Design review of a minibinder against an RNA polymerase sigma factor

The target was an RNA polymerase sigma factor from an Anaerolineales bacterium: MHSQVFQRAENGDSQAQAELFRQHYPVTYRLAYSLLHHHEDAEEVAQDALAYALTNLAQYNPLRGAFTTWLYTITVSRCRNKRRRRQLAEVPLFGWLMGETKAPGAPDNPQEALLEQAETRAALHAAIRQLPQKQQEAIILRYFHELNYAEIGAIVGCSAQTAQSRVWLGQKRLSGLLSASDLMWVANSKEAR

The starting minibinder was: MKKNKKLRKSLKKAKASLKERFKKYPEYADEYILEMLDIFYKFMDEALEKVDNGFVFSEKGRKEIEILVNFFEDFLEDEAFFFKLR

Backbone model:
Amino acid sequence: MHSQVFQRAENGDSQAQAELFRQHYPVTYRLAYSLLHHHEDAEEVAQDALAYALTNLAQYNPLRGAFTTWLYTITVSRCRNKRRRRQLAEVPLFGWLMGETKAPGAPDNPQEALLEQAETRAALHAAIRQLPQKQQEAIILRYFHELNYAEIGAIVGCSAQTAQSRVWLGQKRLSGLLSASDLMWVANSKEAR
Amino acid sequence: MKKNKKLRKSLKKAKASLKERFKKYPEYADEYILEMLDIFYKFMDEALEKVDNGFVFSEKGRKEIEILVNFFEDFLEDEAFFFKLR
């Protein structure tokens, strides 16, 4: 069900659009940061995804899912592309062939993205980054954003069964990378169901 | 020579395949997708120009080209799905 703010935003009301932007920015940024682990890139993706969603609000179909699910689909796509640009910059042949001298904003060692691994959550995020990309997405959406497998599949472009498989494989690999206390956090997110 | 000829054929096949996939899904026309496609086509053209001028990529260089081609194919596959779920 759409609120009055959605109707006004769809009709081009800039105050309504600004309100929806403010309302959804924190969760959009949190998703982008979970996927990118880079503050400036996460800010850019969150801003770009929300701007796209609000200027294309007529394209949102509430019969296909919640607005946040649609926004997450846009956000994941932007994150994948931001990560791909970082990966291109890391391939020496690409830089040589393209004549590029300017590195993206990513550090030379992406695994050391300005944060030291002094915190318990840092170890979990570092382990998640070792998963295949699509498993990272499924784990983050399942446990950090409490989505069911059908919602995850709609967001990342797969069936609910494939989303469940990606979560299961990701958990299995995480169990080999983490201590029991870190795994308790992942397992306990099922309670929020 | 043999390695160079095989690489040229692979690069041309990959470029043609990606062009056909994009034509099949004209809804890919948004500015972000077009920017990534321009980057990919420039990369393929630069690699082909090197090969056409007689440059021989090392085994490591050829593997990096394969990685980059797969990277762009994954990009197009992901964006096609995103557009359909809109």
């Amino acid at each position: 069900m759409h609120s009055q703010v959605f109707q006004r935003a769809e009709n081009g009301d800039s105050q309504a659009q600004a309100e929806l932007f403010r309302q959804h920015y924190p969760v959009t940024y949190r998703l982008a940061y979970s996927l990118l682990h880079h503050h400036e890139d996460a800010e850019e993706v969150a801003q770009d995804a929300l701007a796209y969603a609000l200027t294309n609000l007529a394209q949102y179909n509430p019969l296909r899912g919640a607005f946040t699910t649609w926004l997450y689909t846009i956000t994941v796509s932007r994150c994948r592309n931001k990560r791909r640009r970082r990966q291109l910059a890391e391939v020496p042949l690409f830089g040589w062939l393209m004549g590029e001298t300017k590195a993206p904003g990513a550090p030379d060692n992406p695994q050391e993205a300005l944060l030291e691994q002094a915190e318990t959550r840092a170890a979990l995020h570092a382990a998640i980054r070792q998963l295949p990309q699509k498993q990272q997405e499924a784990i983050i959406l399942r446990y950090f954003h409490e989505l069911n497998y059908a919602e995850i599949g709609a967001i990342v472009g797969c069936s609910a069964q494939t989303a469940q498989s990606r979560v299961w494989l990701g958990q299995k690999r995480l169990s080999g990378l983490l201590s029991a206390s870190d795994l308790m956090w992942v397992a306990n997110s099922k309670e929020a169901r | 020579m043999k390695k160079n000829k095989k690489l040229r054929k692979s690069l041309k096949k990959a470029k043609a395949s990606l062009k056909e996939r994009f034509k099949k899904y004209p809804e890919y026309a948004d500015e972000y997708i077009l920017e990534m496609l321009d980057i990919f086509y420039k990369f393929m053209d630069e690699a082909l120009e090197k090969v056409d001028n007689g440059f021989v990529f090392s085994e490591k260089g050829r593997k990096e080209i394969e990685i980059l081609v797969n990277f762009f194919e994954d990009f197009l596959e992901d964006e096609a799905f995103f557009f359909k779920l809109r």

Every complex described here was modeled, and every binding outcome is a prediction from those models, not a measurement.

The first variant put isoleucine in place of Phe71, in the binder's third helix, and was predicted to bind far better. Isoleucine kept the ring's contacts with target Arg84 and Leu88 and added Gln87, while binder Leu68 also reached Leu88. The smaller, branched side chain may have let the helices fit more closely. This variant became the parent.

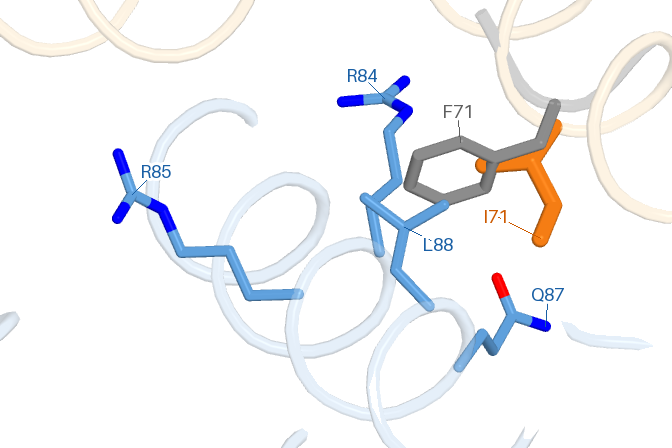
Isoleucine (orange) in place of binder Phe71 (gray), with target Arg84, Arg85, Gln87 and Leu88 in blue. Only one of the repeated predictions is pictured each time, with dashes for its possible hydrogen bonds; the description keeps to bonds found in a majority of the models.

Aspartate in place of Lys50, phenylalanine in place of Leu68 and leucine in place of Phe75 together gave a predicted loss. Position 50, in the second helix, let go of target Trp96 and Leu97, position 68 lost target Val91, and the binder shifted. Aspartate probably could not replace lysine's long hydrocarbon stem against nonpolar residues, though its effect was not isolated. The parent stayed.

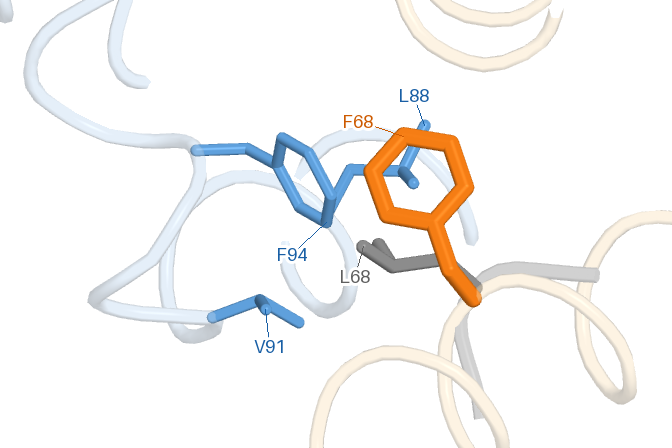
Phenylalanine in place of binder Leu68, with target Leu88, Val91 and Phe94.

Serine in place of Glu35, in the second helix, left predicted binding about the same and was not kept. Glutamate had formed a salt bridge with target Arg85, which serine only grazed. That ion pair apparently contributed little, as is common when water competes for the charges.

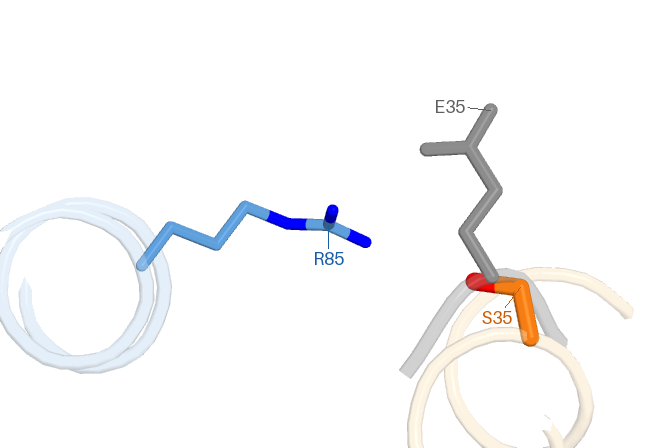
Serine in place of binder Glu35, with target Arg85.

A variant combining the same serine with tryptophan in place of Met36 was expected to be a weaker binder. Methionine had rested against target Arg84, whereas tryptophan met Leu88, Phe94 and Met98 in a shifted complex, and binder Asp30 and Tyr32 lost target Arg78. Since serine alone was neutral, the tryptophan or the pairing was the likely cause. Neither was retained.

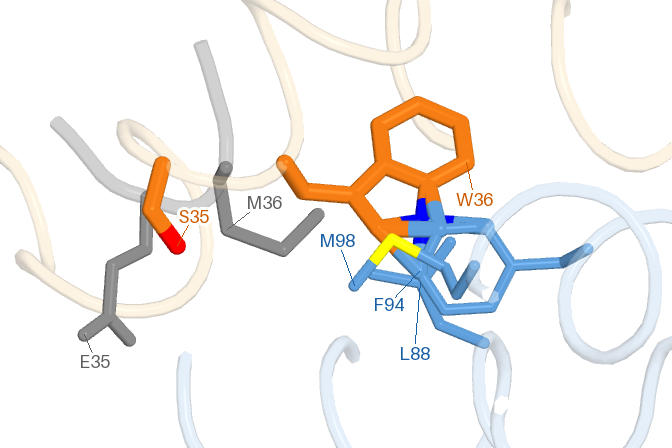
Tryptophan and serine in place of binder Met36 and Glu35, with target Leu88, Phe94 and Met98 and the old binder overlaid on the new pose.

Arginine in place of Tyr28, tryptophan in place of Met36 and tyrosine in place of Phe57 made little predicted difference. In the binder's loops, position 28 still had no lasting contact and position 57 stayed on target Leu93. Tryptophan now lay along target Asn81, Arg84, Arg85 and Leu88, but the loss of salt bridges from binder Asp30 and Glu35 may have offset that packing. The parent was unchanged.

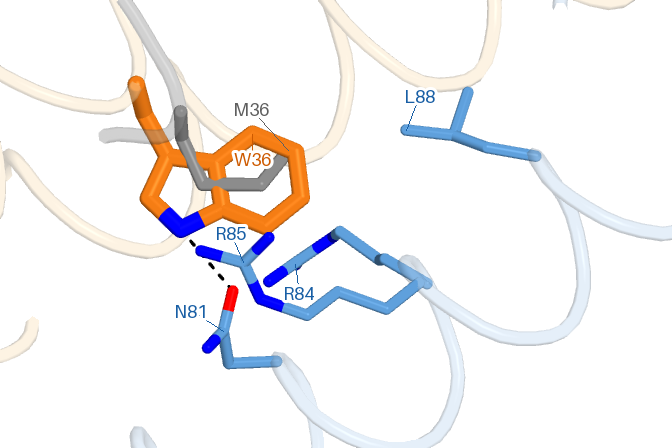
Tryptophan in place of binder Met36, with target Asn81, Arg84, Arg85 and Leu88.

With tryptophan in place of both Met36 and Phe81, and asparagine in place of Arg86, predicted binding again held level. Binder Trp36 covered the same patch and hydrogen-bonded to target Asn81, while binder Trp81 extended from target Gly157 to Cys158. Against this, the binder lost its Asp30 salt bridge and some packing on target Leu88, perhaps an even trade. None was carried forward.

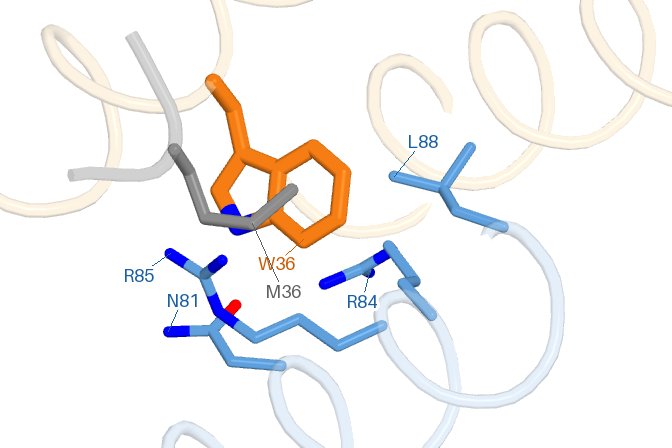
Tryptophan in place of binder Met36, beside target Asn81, Arg84, Arg85 and Leu88.

Glutamate in place of Tyr32, tyrosine in place of Lys42 and threonine in place of Asp74 were predicted to destabilize the complex. Tyr32 had hydrogen-bonded to target Asp48 and leaned on Arg78 and Asn81; glutamate paired with target Arg85 instead as the binder moved. Position 42 also lost target Met98. No single substitution could be blamed, and all were dropped.

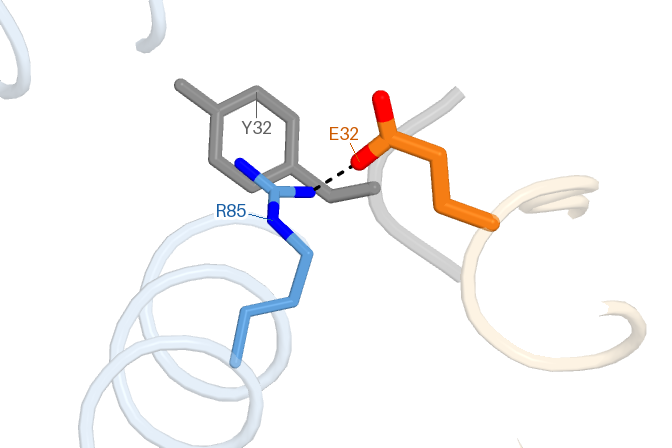
Glutamate in place of binder Tyr32, with target Arg85 and the old binder overlaid on the new pose.

Tyrosine in place of Phe75, in the third helix, was predicted to bind worse and was set aside. The ring kept target Arg84 and added Asn81, but the binder shifted, and its Asp30 and Tyr32 parted from target Arg78. Accommodating the added hydroxyl may have cost better contacts elsewhere.

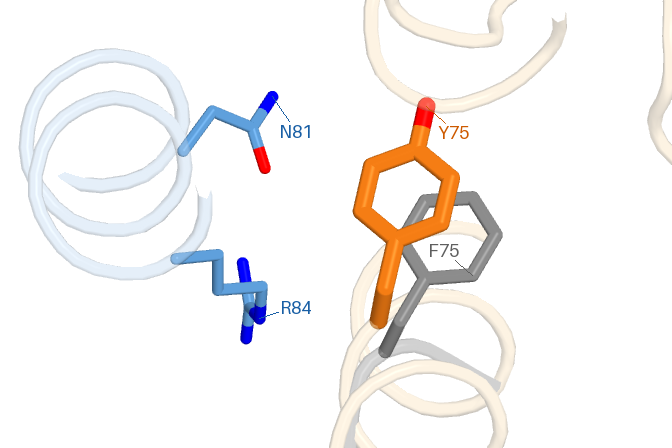
Tyrosine in place of binder Phe75, with target Asn81 and Arg84.

Alanine in place of Lys42 and histidine in place of Asp78 brought a predicted loss. From the third helix, aspartate had formed salt bridges with target Arg80, Arg84 and Lys134; the largely neutral histidine merely lay against Arg80 and Lys134. Losing the charge was a plausible cause, although alanine also gave up most of the contact with target Met98. The parent stood.

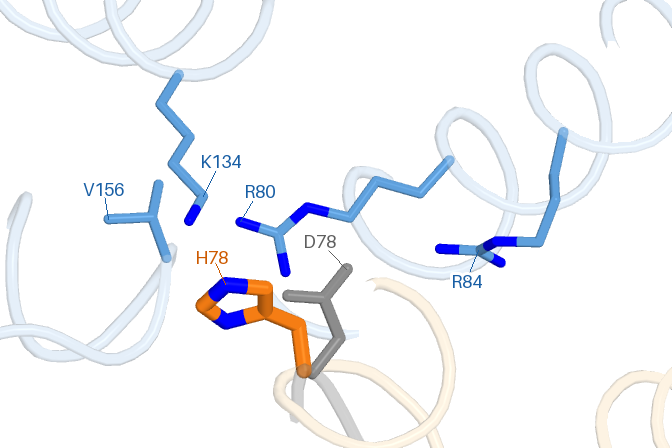
Histidine in place of binder Asp78, with target Arg80, Arg84, Lys134 and Val156.

Glutamate in place of Ala16 was predicted to be neutral and was not adopted. Neither side chain at this first-helix position engaged the target consistently, which fitted the lack of effect.

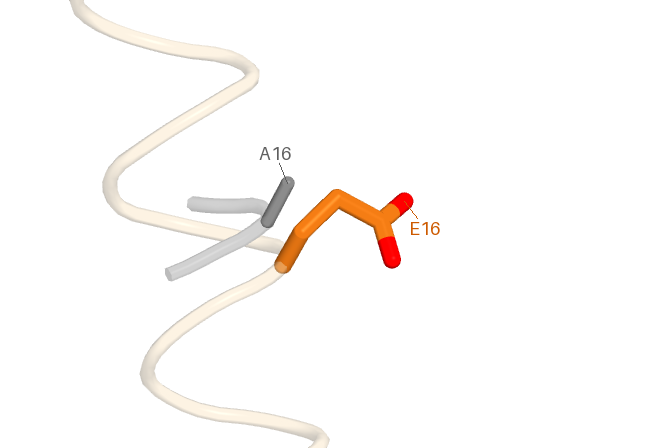
Glutamate in place of binder Ala16, with no target residue near enough to show.

Phenylalanine in place of Asp74, in the third helix, produced a large predicted loss and was discarded. Aspartate had only brushed target Arg84, and the variant could not be placed reliably on the target, so contacts did not explain the result. A bulky nonpolar ring may have been ill suited to this basic neighborhood.

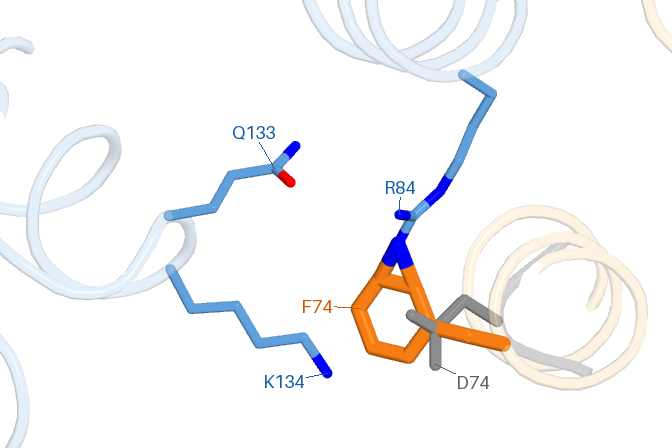
Phenylalanine in place of binder Asp74, with target Arg84, Gln133 and Lys134.

A variant with methionine in place of Ile39 and glutamine in place of both Gly61 and Leu85 was expected to be a stronger binder. Position 39, in the second helix, moved from target Phe94 to Arg85. In the third helix, Gln61 settled against target Leu93, which glycine had scarcely reached, while Gln85 made only glancing contacts. Longer reach at 39 and 61 may have helped, but the credit belonged to the set, which became the new parent.

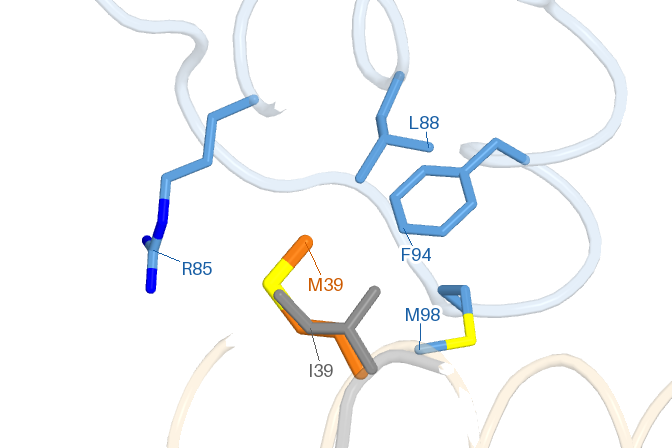
Methionine in place of binder Ile39, with target Arg85, Leu88, Phe94 and Met98.

On that parent, glutamate in place of Tyr32 and tryptophan in place of Met36 were predicted to stabilize the complex. Glutamate traded tyrosine's hydrogen bonds to target Glu44 and Asp48 for a salt bridge with Arg78 and a hydrogen bond to Asn81, despite the like charge of Asp48 nearby. Tryptophan spanned target Asn81, Arg84, Arg85 and Leu88, where methionine had met only Arg84. Both had appeared in earlier variants without a gain, so the benefit probably depended on their pairing or on the new parent. Both were carried forward.

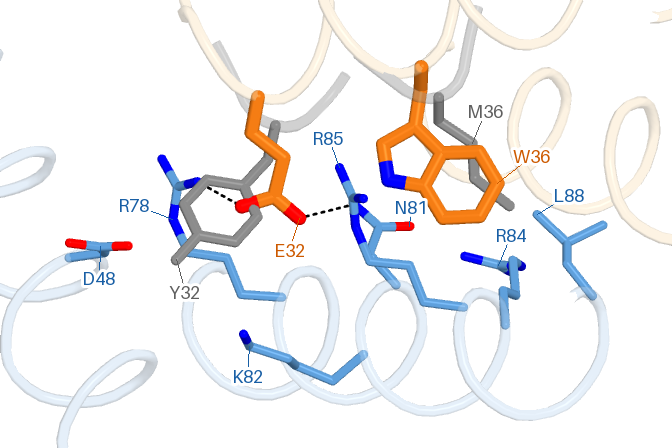
Glutamate and tryptophan in place of binder Tyr32 and Met36, with target residues including Asp48, Arg78, Asn81, Arg84, Arg85 and Leu88.

Tyrosine in place of Phe55 and threonine in place of Leu68 were predicted to bind about as well as the parent, which stayed. The loop's aromatic ring remained on target Trp96, and threonine kept target Leu88 and Phe94 while losing Val91. Preserving most of the packing seemed sufficient.

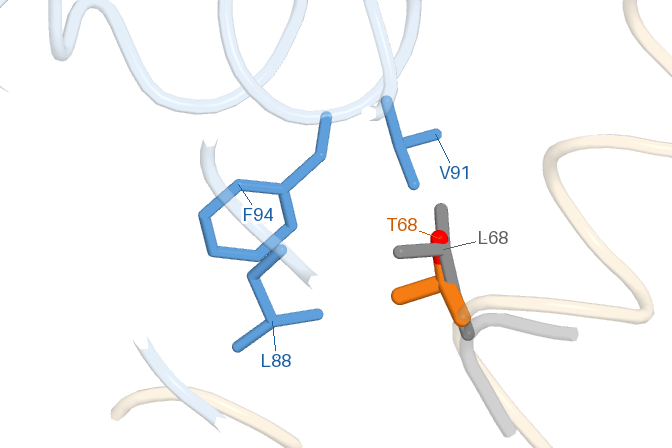
Threonine in place of binder Leu68, with target Leu88, Val91 and Phe94.

Proline in place of Glu35, aspartate in place of Trp36 and tyrosine in place of Arg86 were expected to make a far weaker binder. Aspartate took over the salt bridge to target Arg85 but lacked tryptophan's broad packing, and the binder's terminal residue lost target Tyr52 and most of its contact with Gln59. Proline may also have disturbed the second helix. These effects could not be separated, and none of the substitutions was kept.

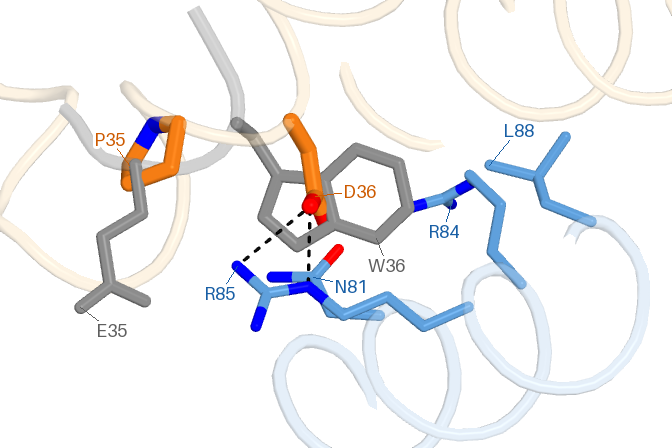
Aspartate and proline in place of binder Trp36 and Glu35, with target Asn81, Arg84, Arg85 and Leu88.

The best design carried Glu32, Trp36, Met39, Gln61, Ile71 and Gln85, had a confidently modeled interface, and was predicted to bind far better than the start: MKKNKKLRKSLKKAKASLKERFKKYPEYADEEILEWLDMFYKFMDEALEKVDNGFVFSEKQRKEIEILVNIFEDFLEDEAFFFKQR

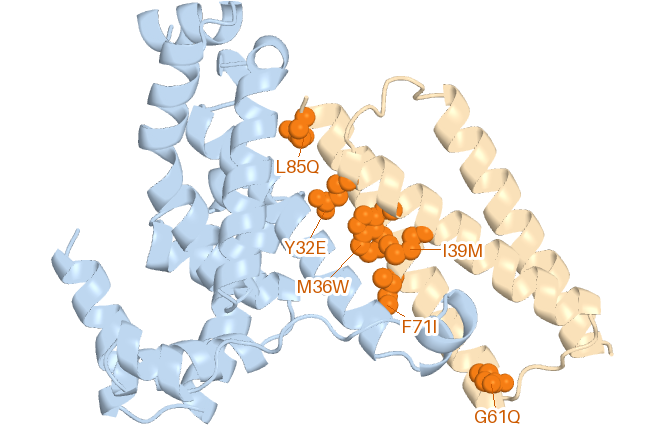
The whole final complex, with the target in pale blue, the binder in pale orange and the substituted side chains as orange spheres.

Overall, the predictions favored a binder whose second and third helices matched two kinds of target surface. Along the target's basic stretch from Arg78 to Arg85, they favored acidic side chains at binder positions 30, 74 and 78, phenylalanine at 75, and glutamate at 32 together with tryptophan at 36. Isoleucine at 71, against target Arg84, Gln87 and Leu88, gave the only predicted gain traceable to one substitution. Along the target's nonpolar stretch from Leu88 to Met98, the favored design offered hydrophobic side chains at 39, 43, 55, 57, 65, 68 and 72, supported by the long stems of Lys42, Lys50 and Gln61.

The predictions argued against phenylalanine at binder position 74 and tyrosine at 75. Less certainly, because the substitutions came in groups, they also disfavored removing the charge at 78, shortening the lysines at 42 and 50, and placing proline at 35 with aspartate at 36. Extra contacts alone did not ensure a predicted gain, and the variants that shifted the binder on the target were all predicted to bind worse.